# Reshaping a minibinder for the ATP synthase epsilon chain

The starting design is a 64-residue minibinder that lays two helices across strands and adjoining loops of its target, the ATP synthase epsilon chain.

Starting design: SNEVDLKIQEAFMLAKGLPKDYQIELVGLVLDLYKEYEKNPTEESKQKFIKDVQKLIDEYKKYQ

Target: MINLKILLPSQVLMEEKVTKIIAEGAEGYFGLLPGHIDFTTALVPGLLLIFPGKGHEELLAIDQGMLVKRGPDVWISTRNAIRNADLGRAKYLIEEQFKTLDDREKMARSAAAKLEADIIRRFMEMKKHG

Co-folded model of the target and the binder:
């Protein structure tokens, strides 16, 4: 089991034991299991999928941040996050957070959002069949 | 929800903005202090943790 904490500047958003985490780093989405080696990596704005072992997977939208793994412990530090986000709302919140970025970066994030939508759609299909 | 987790968050927010080598170093030091606190979580060890992490934050701001 992974001991997950999701930290915001003013609160601990989540503290749970989970079996798997799916998050997005600079090189794309990655999966994190309890036996994964220790590391620290940047997270880009995107989706975070949490597998509690019992009950339903939980989907969050997160801002850019950092993931730290040390043994069974995982911290995700971000400026903003929303629990139980739906696909449309999560996309709007991510795009709104970066609305003041230059057009080139905005276009790159839009392309990433299209890829993320494909992954979310696959995830939503897995929840229905899993 | 508690002072220890919020101090960790403060340190990690700083670490994200540092050059990679300093980021890894700061994260490691903070987590070492956290593990010492967890061994005997009292009000005294909590205040020691907060004080020690604050010293690290103040030191590592120089590398932003």
């Amino acid at each position: 089991m992974i001991n997950l904490k999701i930290l915001l500047p003013s609160q601990v958003l989540m503290e749970e034991k989970v079996t798997k985490i799916i998050a997005e780093g600079a090189e794309g989405y990655f999966g994190l299991l309890p036996g994964h080696i220790d590391f620290t990596t940047a997270l880009v704005p995107g989706l975070l999928l949490i597998f509690p072992g019992k009950g339903h997977e939980e989907l969050l939208a997160i801002d850019q941040g950092m993931l730290v793994k040390r043994g069974p412990d995982v911290w995700i530090s971000t400026r903003n996050a929303i629990r139980n986000a739906d696909l449309g709302r999560a996309k709007y919140l991510i795009e709104e957070q970066f609305k003041t970025l230059d057009d080139r970066e905005k276009m790159a994030r839009s392309a990433a959002a299209k890829l993320e939508a494909d992954i979310i759609r696959r995830f939503m299909e897995m929840k229905k069949h899993g | 929800s508690n002072e220890v987790d919020l101090k960790i968050q403060e340190a990690f927010m700083l670490a994200k903005g540092l050059p990679k080598d300093y980021q890894i170093e700061l994260v490691g030091l903070v987590l070492d202090l956290y593990k010492e606190y967890e061994k005997n979580p009292t009000e005294e060890s909590k205040q020691k943790f907060i004080k020690d992490v604050q010293k690290l934050i103040d030191e590592y701001k120089k590398y932003q």

Helix 1 runs from target Lys5 and Val12 toward Gly65 and Met66, while helix 2 meets target Thr40, Val68, Arg70 and Trp75. All structures and effects on binding here are computed, not measured. Each mutant is compared with the parent, the best design so far, and its changes are kept only if it becomes the new parent.

## D32A

Problem: Binder Asp32, on helix 2, forms a salt bridge with target Arg70. What happens with alanine in its place?

Solution: The change is predicted to diminish binding sharply. No reliable bound arrangement emerges, which suggests that Arg70 needs an acidic partner.

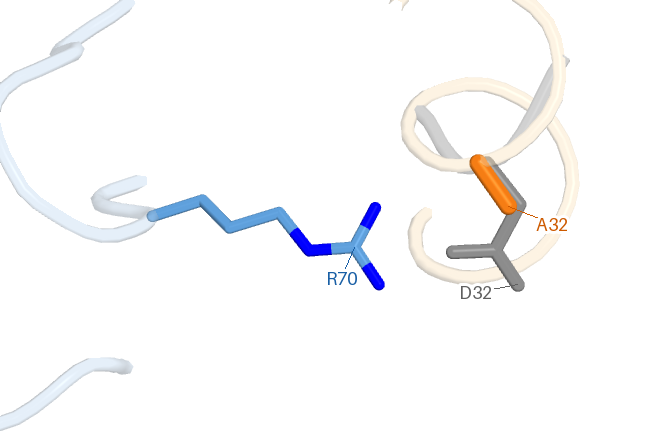
D32A laid onto the parent's pose near target Arg70, with the old side chain gray, the new one orange and the target blue. In every panel, a dashed line is a polar contact in that particular model; only those that persist from model to model count as bonds in the text.

## Q9S+K16N

Problem: On helix 1, Gln9 hydrogen-bonds to target Ser77 and the backbones of Leu7 and Thr78. Binder Lys16 lies against target Gln64, Gly65 and Met66. How do two shorter side chains fare?

Solution: Together they are expected to enhance affinity, and this mutant becomes the parent. Ser9 touches only target Leu7, but Asn16 gains a hydrogen bond to the backbone of target Gly65, which binder Met13 now also reaches. That bond may outweigh the losses, though neither change is tested alone.

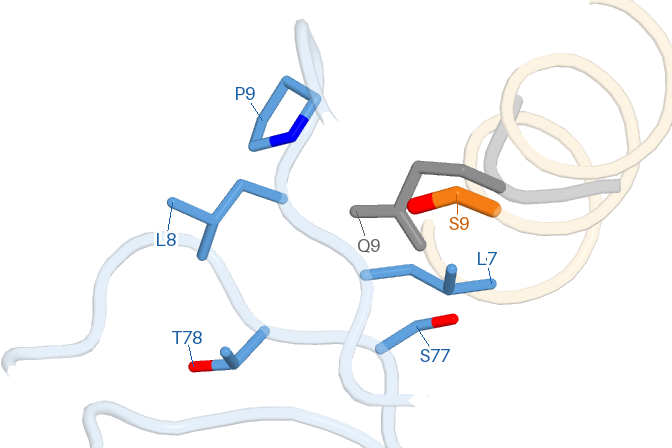
Q9S with target Leu7, Leu8, Ser77 and Thr78.

## D5Y

Problem: Asp5, on helix 1, pairs with target Lys5 and touches Val12, but sits near the like charge of target Glu15. Does neutral tyrosine suit this spot?

Solution: It is predicted to diminish binding. The ring adds contacts with target Leu7 and Trp75 and hydrogen-bonds to Glu15, yet these apparently cannot repay the lost salt bridge.

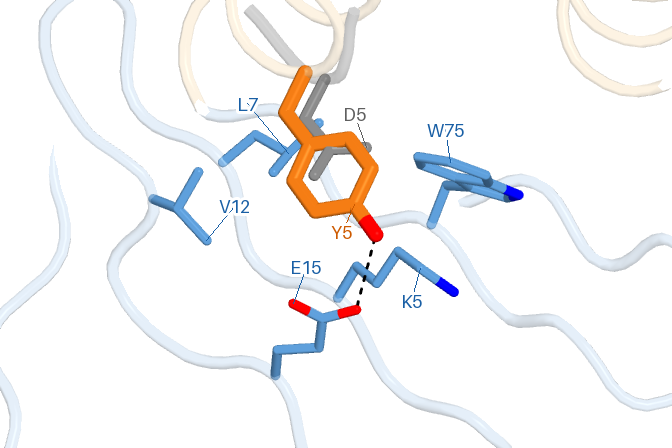
D5Y among target Lys5, Leu7, Val12, Glu15 and Trp75.

## N16Q

Problem: Binder Asn16 bonds to the target's Gly65 backbone and rests against Met66. What does one extra methylene do?

Solution: The longer amide is expected to reduce affinity. Gln16 keeps the hydrogen bond but leaves target Met66, and binder Met13 and Val27 lose contacts too. Asparagine's shorter reach probably allows a closer fit.

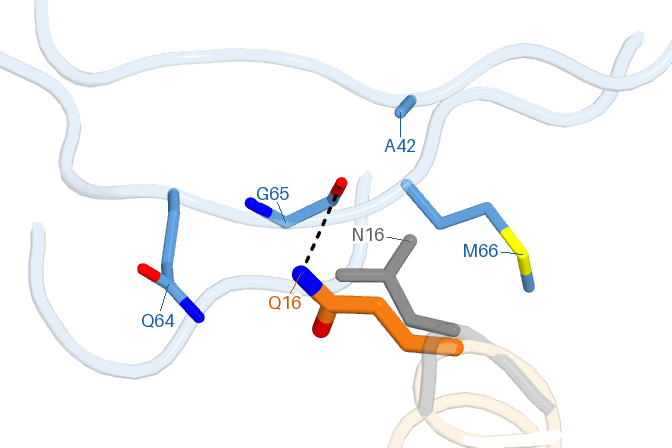
N16Q beside target Gln64, Gly65 and Met66.

## F12Y

Problem: Phe12, on helix 1, nestles among target Met66, Val68 and Trp75. What follows from adding a hydroxyl?

Solution: This is predicted to diminish binding greatly, and the mutant cannot be placed with confidence. A likely cause is the cost of burying a polar group in a snug, nonpolar site.

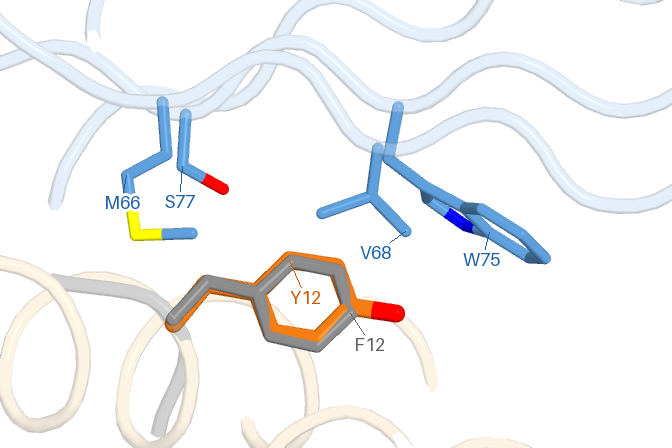
F12Y with target Met66, Val68, Trp75 and Ser77.

## F12M

Problem: Methionine is nonpolar and flexible. How does it compare with binder Phe12 against target Met66, Val68 and Trp75?

Solution: Affinity is expected to be much reduced, with no dependable structure to inspect. Taken with tyrosine, this suggests that the site wants both a flat ring and a nonpolar edge.

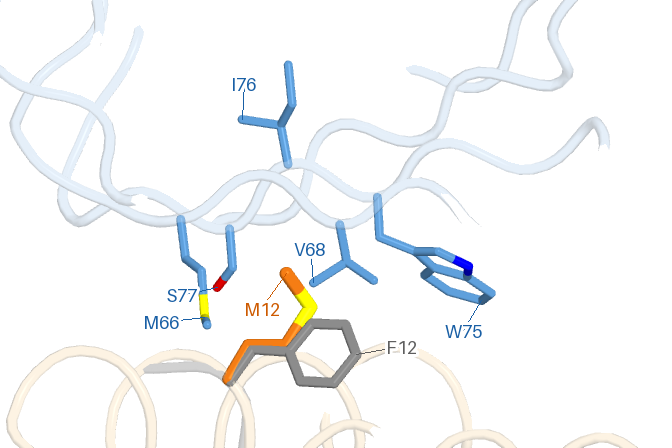
F12M with target Met66, Val68 and Trp75.

## A15E+K20M

Problem: Ala15, on helix 1, contacts target Met66, while Lys20, on helix 2, just grazes target Thr40. What do glutamate and methionine bring?

Solution: The pair is predicted to diminish binding severely, leaving the binder's placement uncertain. A charge beside nonpolar target Met66 is a plausible cause, but the two changes cannot be separated.

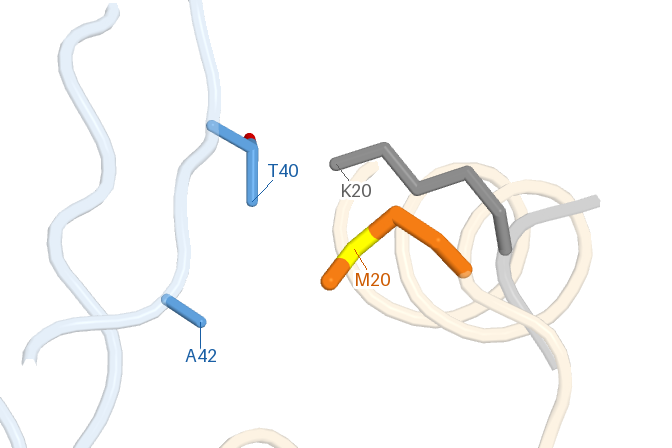
K20M near target Thr40 and Ala42.

## D5H

Problem: Binder Asp5 holds its salt bridge to target Lys5, close to target Glu15. How does histidine do there?

Solution: It is expected to reduce affinity markedly. His5 hydrogen-bonds to target Lys5 and reaches Leu7 and Trp75, but the charge pair is gone. That loss probably matters, although the contacts do not explain why histidine costs more than tyrosine.

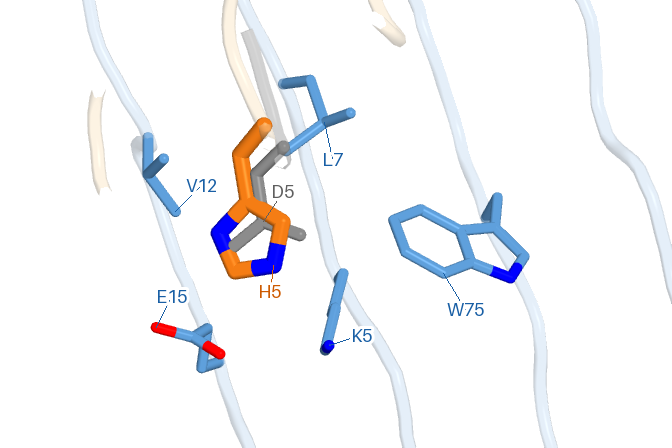
D5H among target Lys5, Leu7, Val12, Glu15 and Trp75.

## L31A

Problem: Leu31, on helix 2, leans on target Arg70 and Trp75. What comes of trimming it to alanine?

Solution: Trimming is predicted to diminish binding steeply. Ala31 still touches target Arg70 but falls short of Trp75. Binder Ile8 picks up contact with that ring, seemingly without replacing the cover that leucine gives.

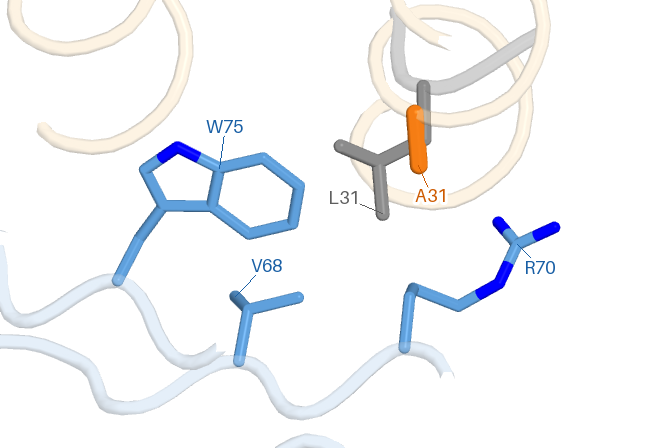
L31A facing target Val68, Arg70 and Trp75.

## L31Y

Problem: Suppose binder Leu31 grows into tyrosine instead. How does a ring fare against target Arg70 and Trp75?

Solution: The ring is expected to reduce affinity greatly, and no convincing complex results. Tyrosine may be too bulky or polar for a space that alanine underfills.

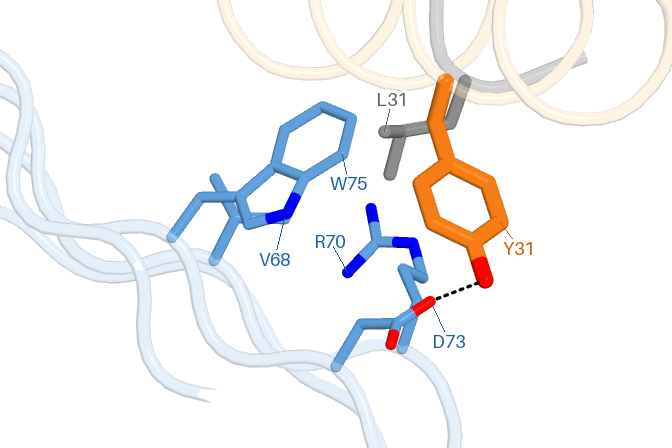
L31Y facing target Val68, Arg70, Asp73 and Trp75.

## A15L+N16T

Problem: Binder Ala15 and Asn16 both touch target Met66, and Asn16 bonds to the target's Gly65 backbone. What if they become leucine and threonine?

Solution: Predicted binding is diminished. Both new residues touch target Met66, but the backbone bond disappears, and binder Gln23 and Val27 lose contact with that methionine. The missing bond or crowding by leucine could be responsible.

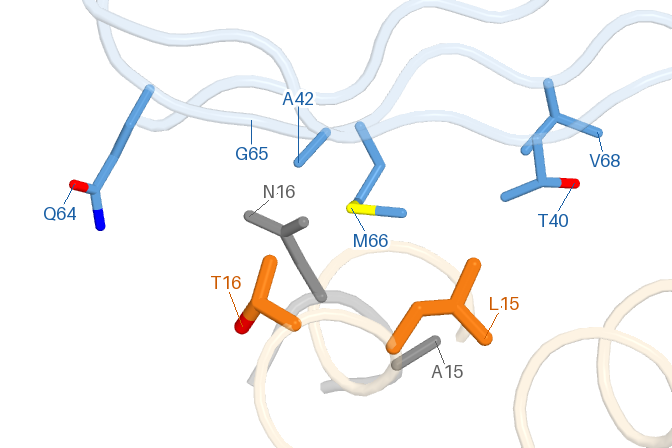
A15L+N16T with target Gln64, Gly65, Met66 and Val68.

## K35D

Problem: Lys35, on helix 2, makes no lasting contact with the target. Does reversing its charge matter?

Solution: The reversal is predicted to boost binding and is carried into a new parent. Asp35 forms a salt bridge with target Arg70, while binder Asp32 gives up its own. Replacing a positive charge with a negative one probably makes this stretch of helix more welcoming to arginine.

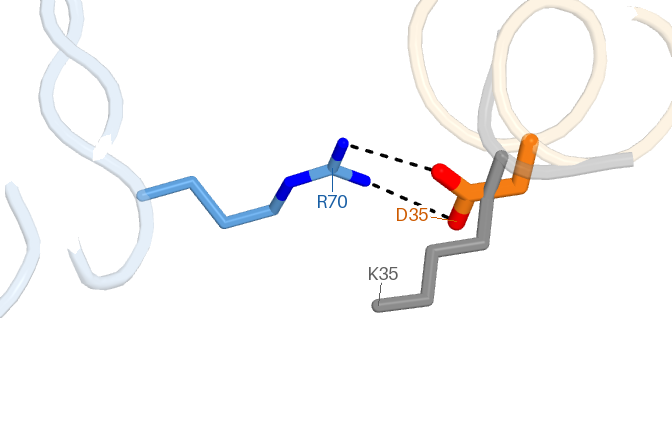
K35D beside target Arg70.

## S9N

Problem: Binder Ser9 touches only target Leu7. What does the longer asparagine offer?

Solution: Predicted binding is essentially unchanged, so serine stays. Asn9 hydrogen-bonds to target Ser77 and the Leu8 backbone. Such bonds may only repay the cost of taking polar groups out of water.

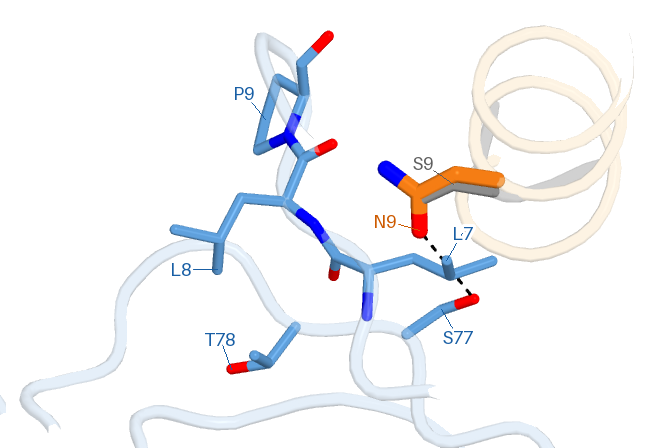
S9N with target Leu7, Leu8, Ser77 and Thr78.

## D5Y on the K35D parent

Problem: Binder Asp5 still pairs with target Lys5 and touches Val12. How does tyrosine fare now that the parent carries Asp35?

Solution: Once more it is expected to reduce affinity. Tyr5 again spreads over target Leu7 and Trp75 and bonds to Glu15 at the price of the salt bridge, strengthening the inference that the charge pair is worth more.

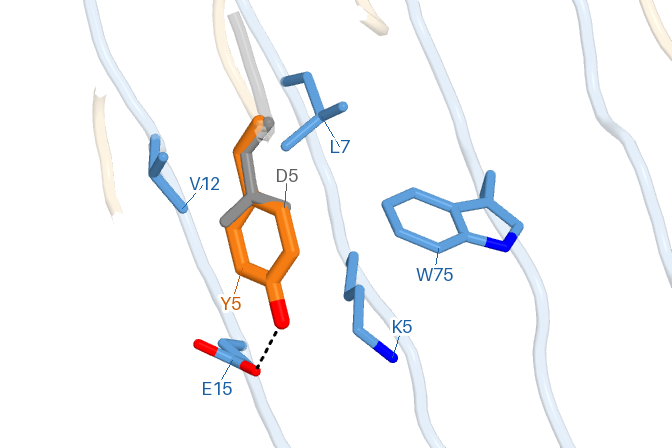
D5Y with target Lys5, Leu7, Val12, Glu15 and Trp75.

## V27T

Problem: Val27, on helix 2, sits against target Val68. What happens when a hydroxyl replaces one of its methyl groups?

Solution: Threonine is expected to enhance affinity, and the mutant takes over as parent. Thr27 keeps the contact with target Val68 and hydrogen-bonds to target Thr40. Elsewhere, binder Ser9 gains a bond to the target's Leu8 backbone. Threonine seems suited to this border, offering a methyl to one neighbor and a hydroxyl to the other.

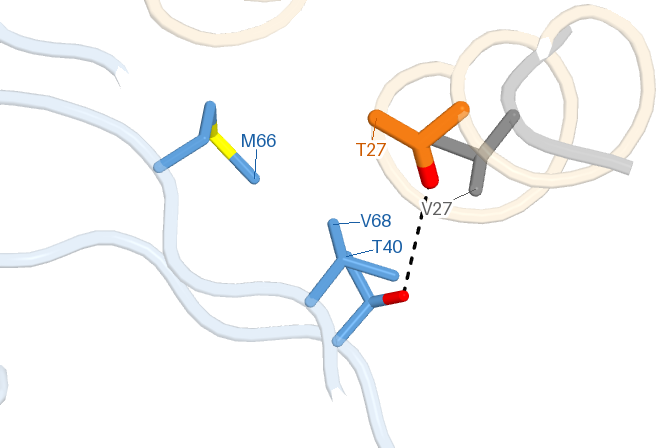
V27T with target Thr40, Met66 and Val68.

## T27N

Problem: Binder Thr27 spans target Thr40 and Val68. How does asparagine, another hydrogen-bonding residue, compare?

Solution: The swap is predicted to diminish binding strongly. Asn27 touches target Val68 but loses Thr40, and binder Ser9 and Asn16 lose hydrogen bonds to target Leu8 and Gln64, respectively. The branched shape shared by valine and threonine probably matters alongside polarity.

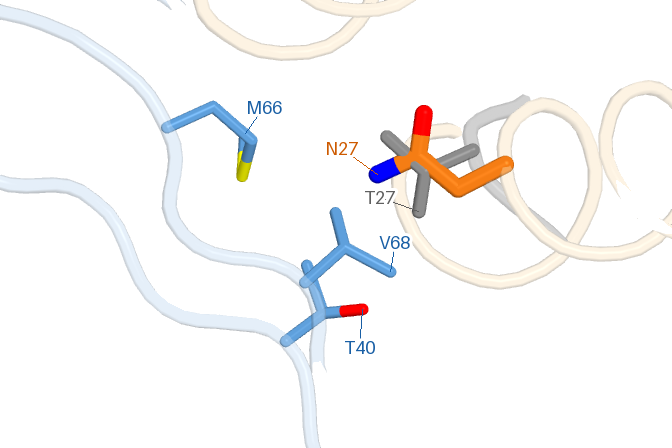
T27N with target Thr40, Met66 and Val68.

## Q9S+K16N+V27T+K35D

The best design carries these four changes, which together are predicted to boost binding greatly over the start, with a confidently modelled interface.

Final design: SNEVDLKISEAFMLANGLPKDYQIELTGLVLDLYDEYEKNPTEESKQKFIKDVQKLIDEYKKYQ

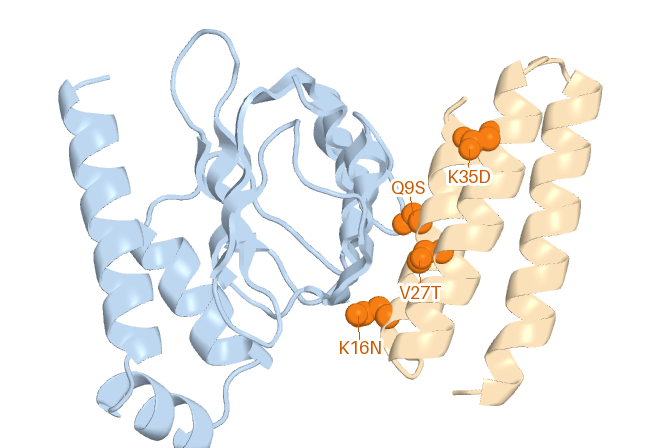
The final complex, with the target pale blue, the binder pale orange and the side chains that differ from the start as orange spheres.

What does this target want from a binder? The predictions favor a closely fitted nonpolar center, with binder Phe12 against target Met66, Val68 and Trp75, and binder Leu31 against target Val68, Arg70 and Trp75. At the edges they favor acids: binder Asp5 for target Lys5, and binder Asp32 and Asp35, which both pair with target Arg70 in the final design.

Compact polar residues complete the predicted fit, with binder Asn16 reaching the target's Gly65 backbone and binder Thr27 reaching target Thr40. Binder position 9 accepts serine or asparagine about equally.

The predictions argue against giving up a salt bridge for extra packing, altering the ring at binder position 12, resizing position 31, or using a longer amide at 16 or asparagine at 27. Matching shape and charge appears to count for more than adding contacts.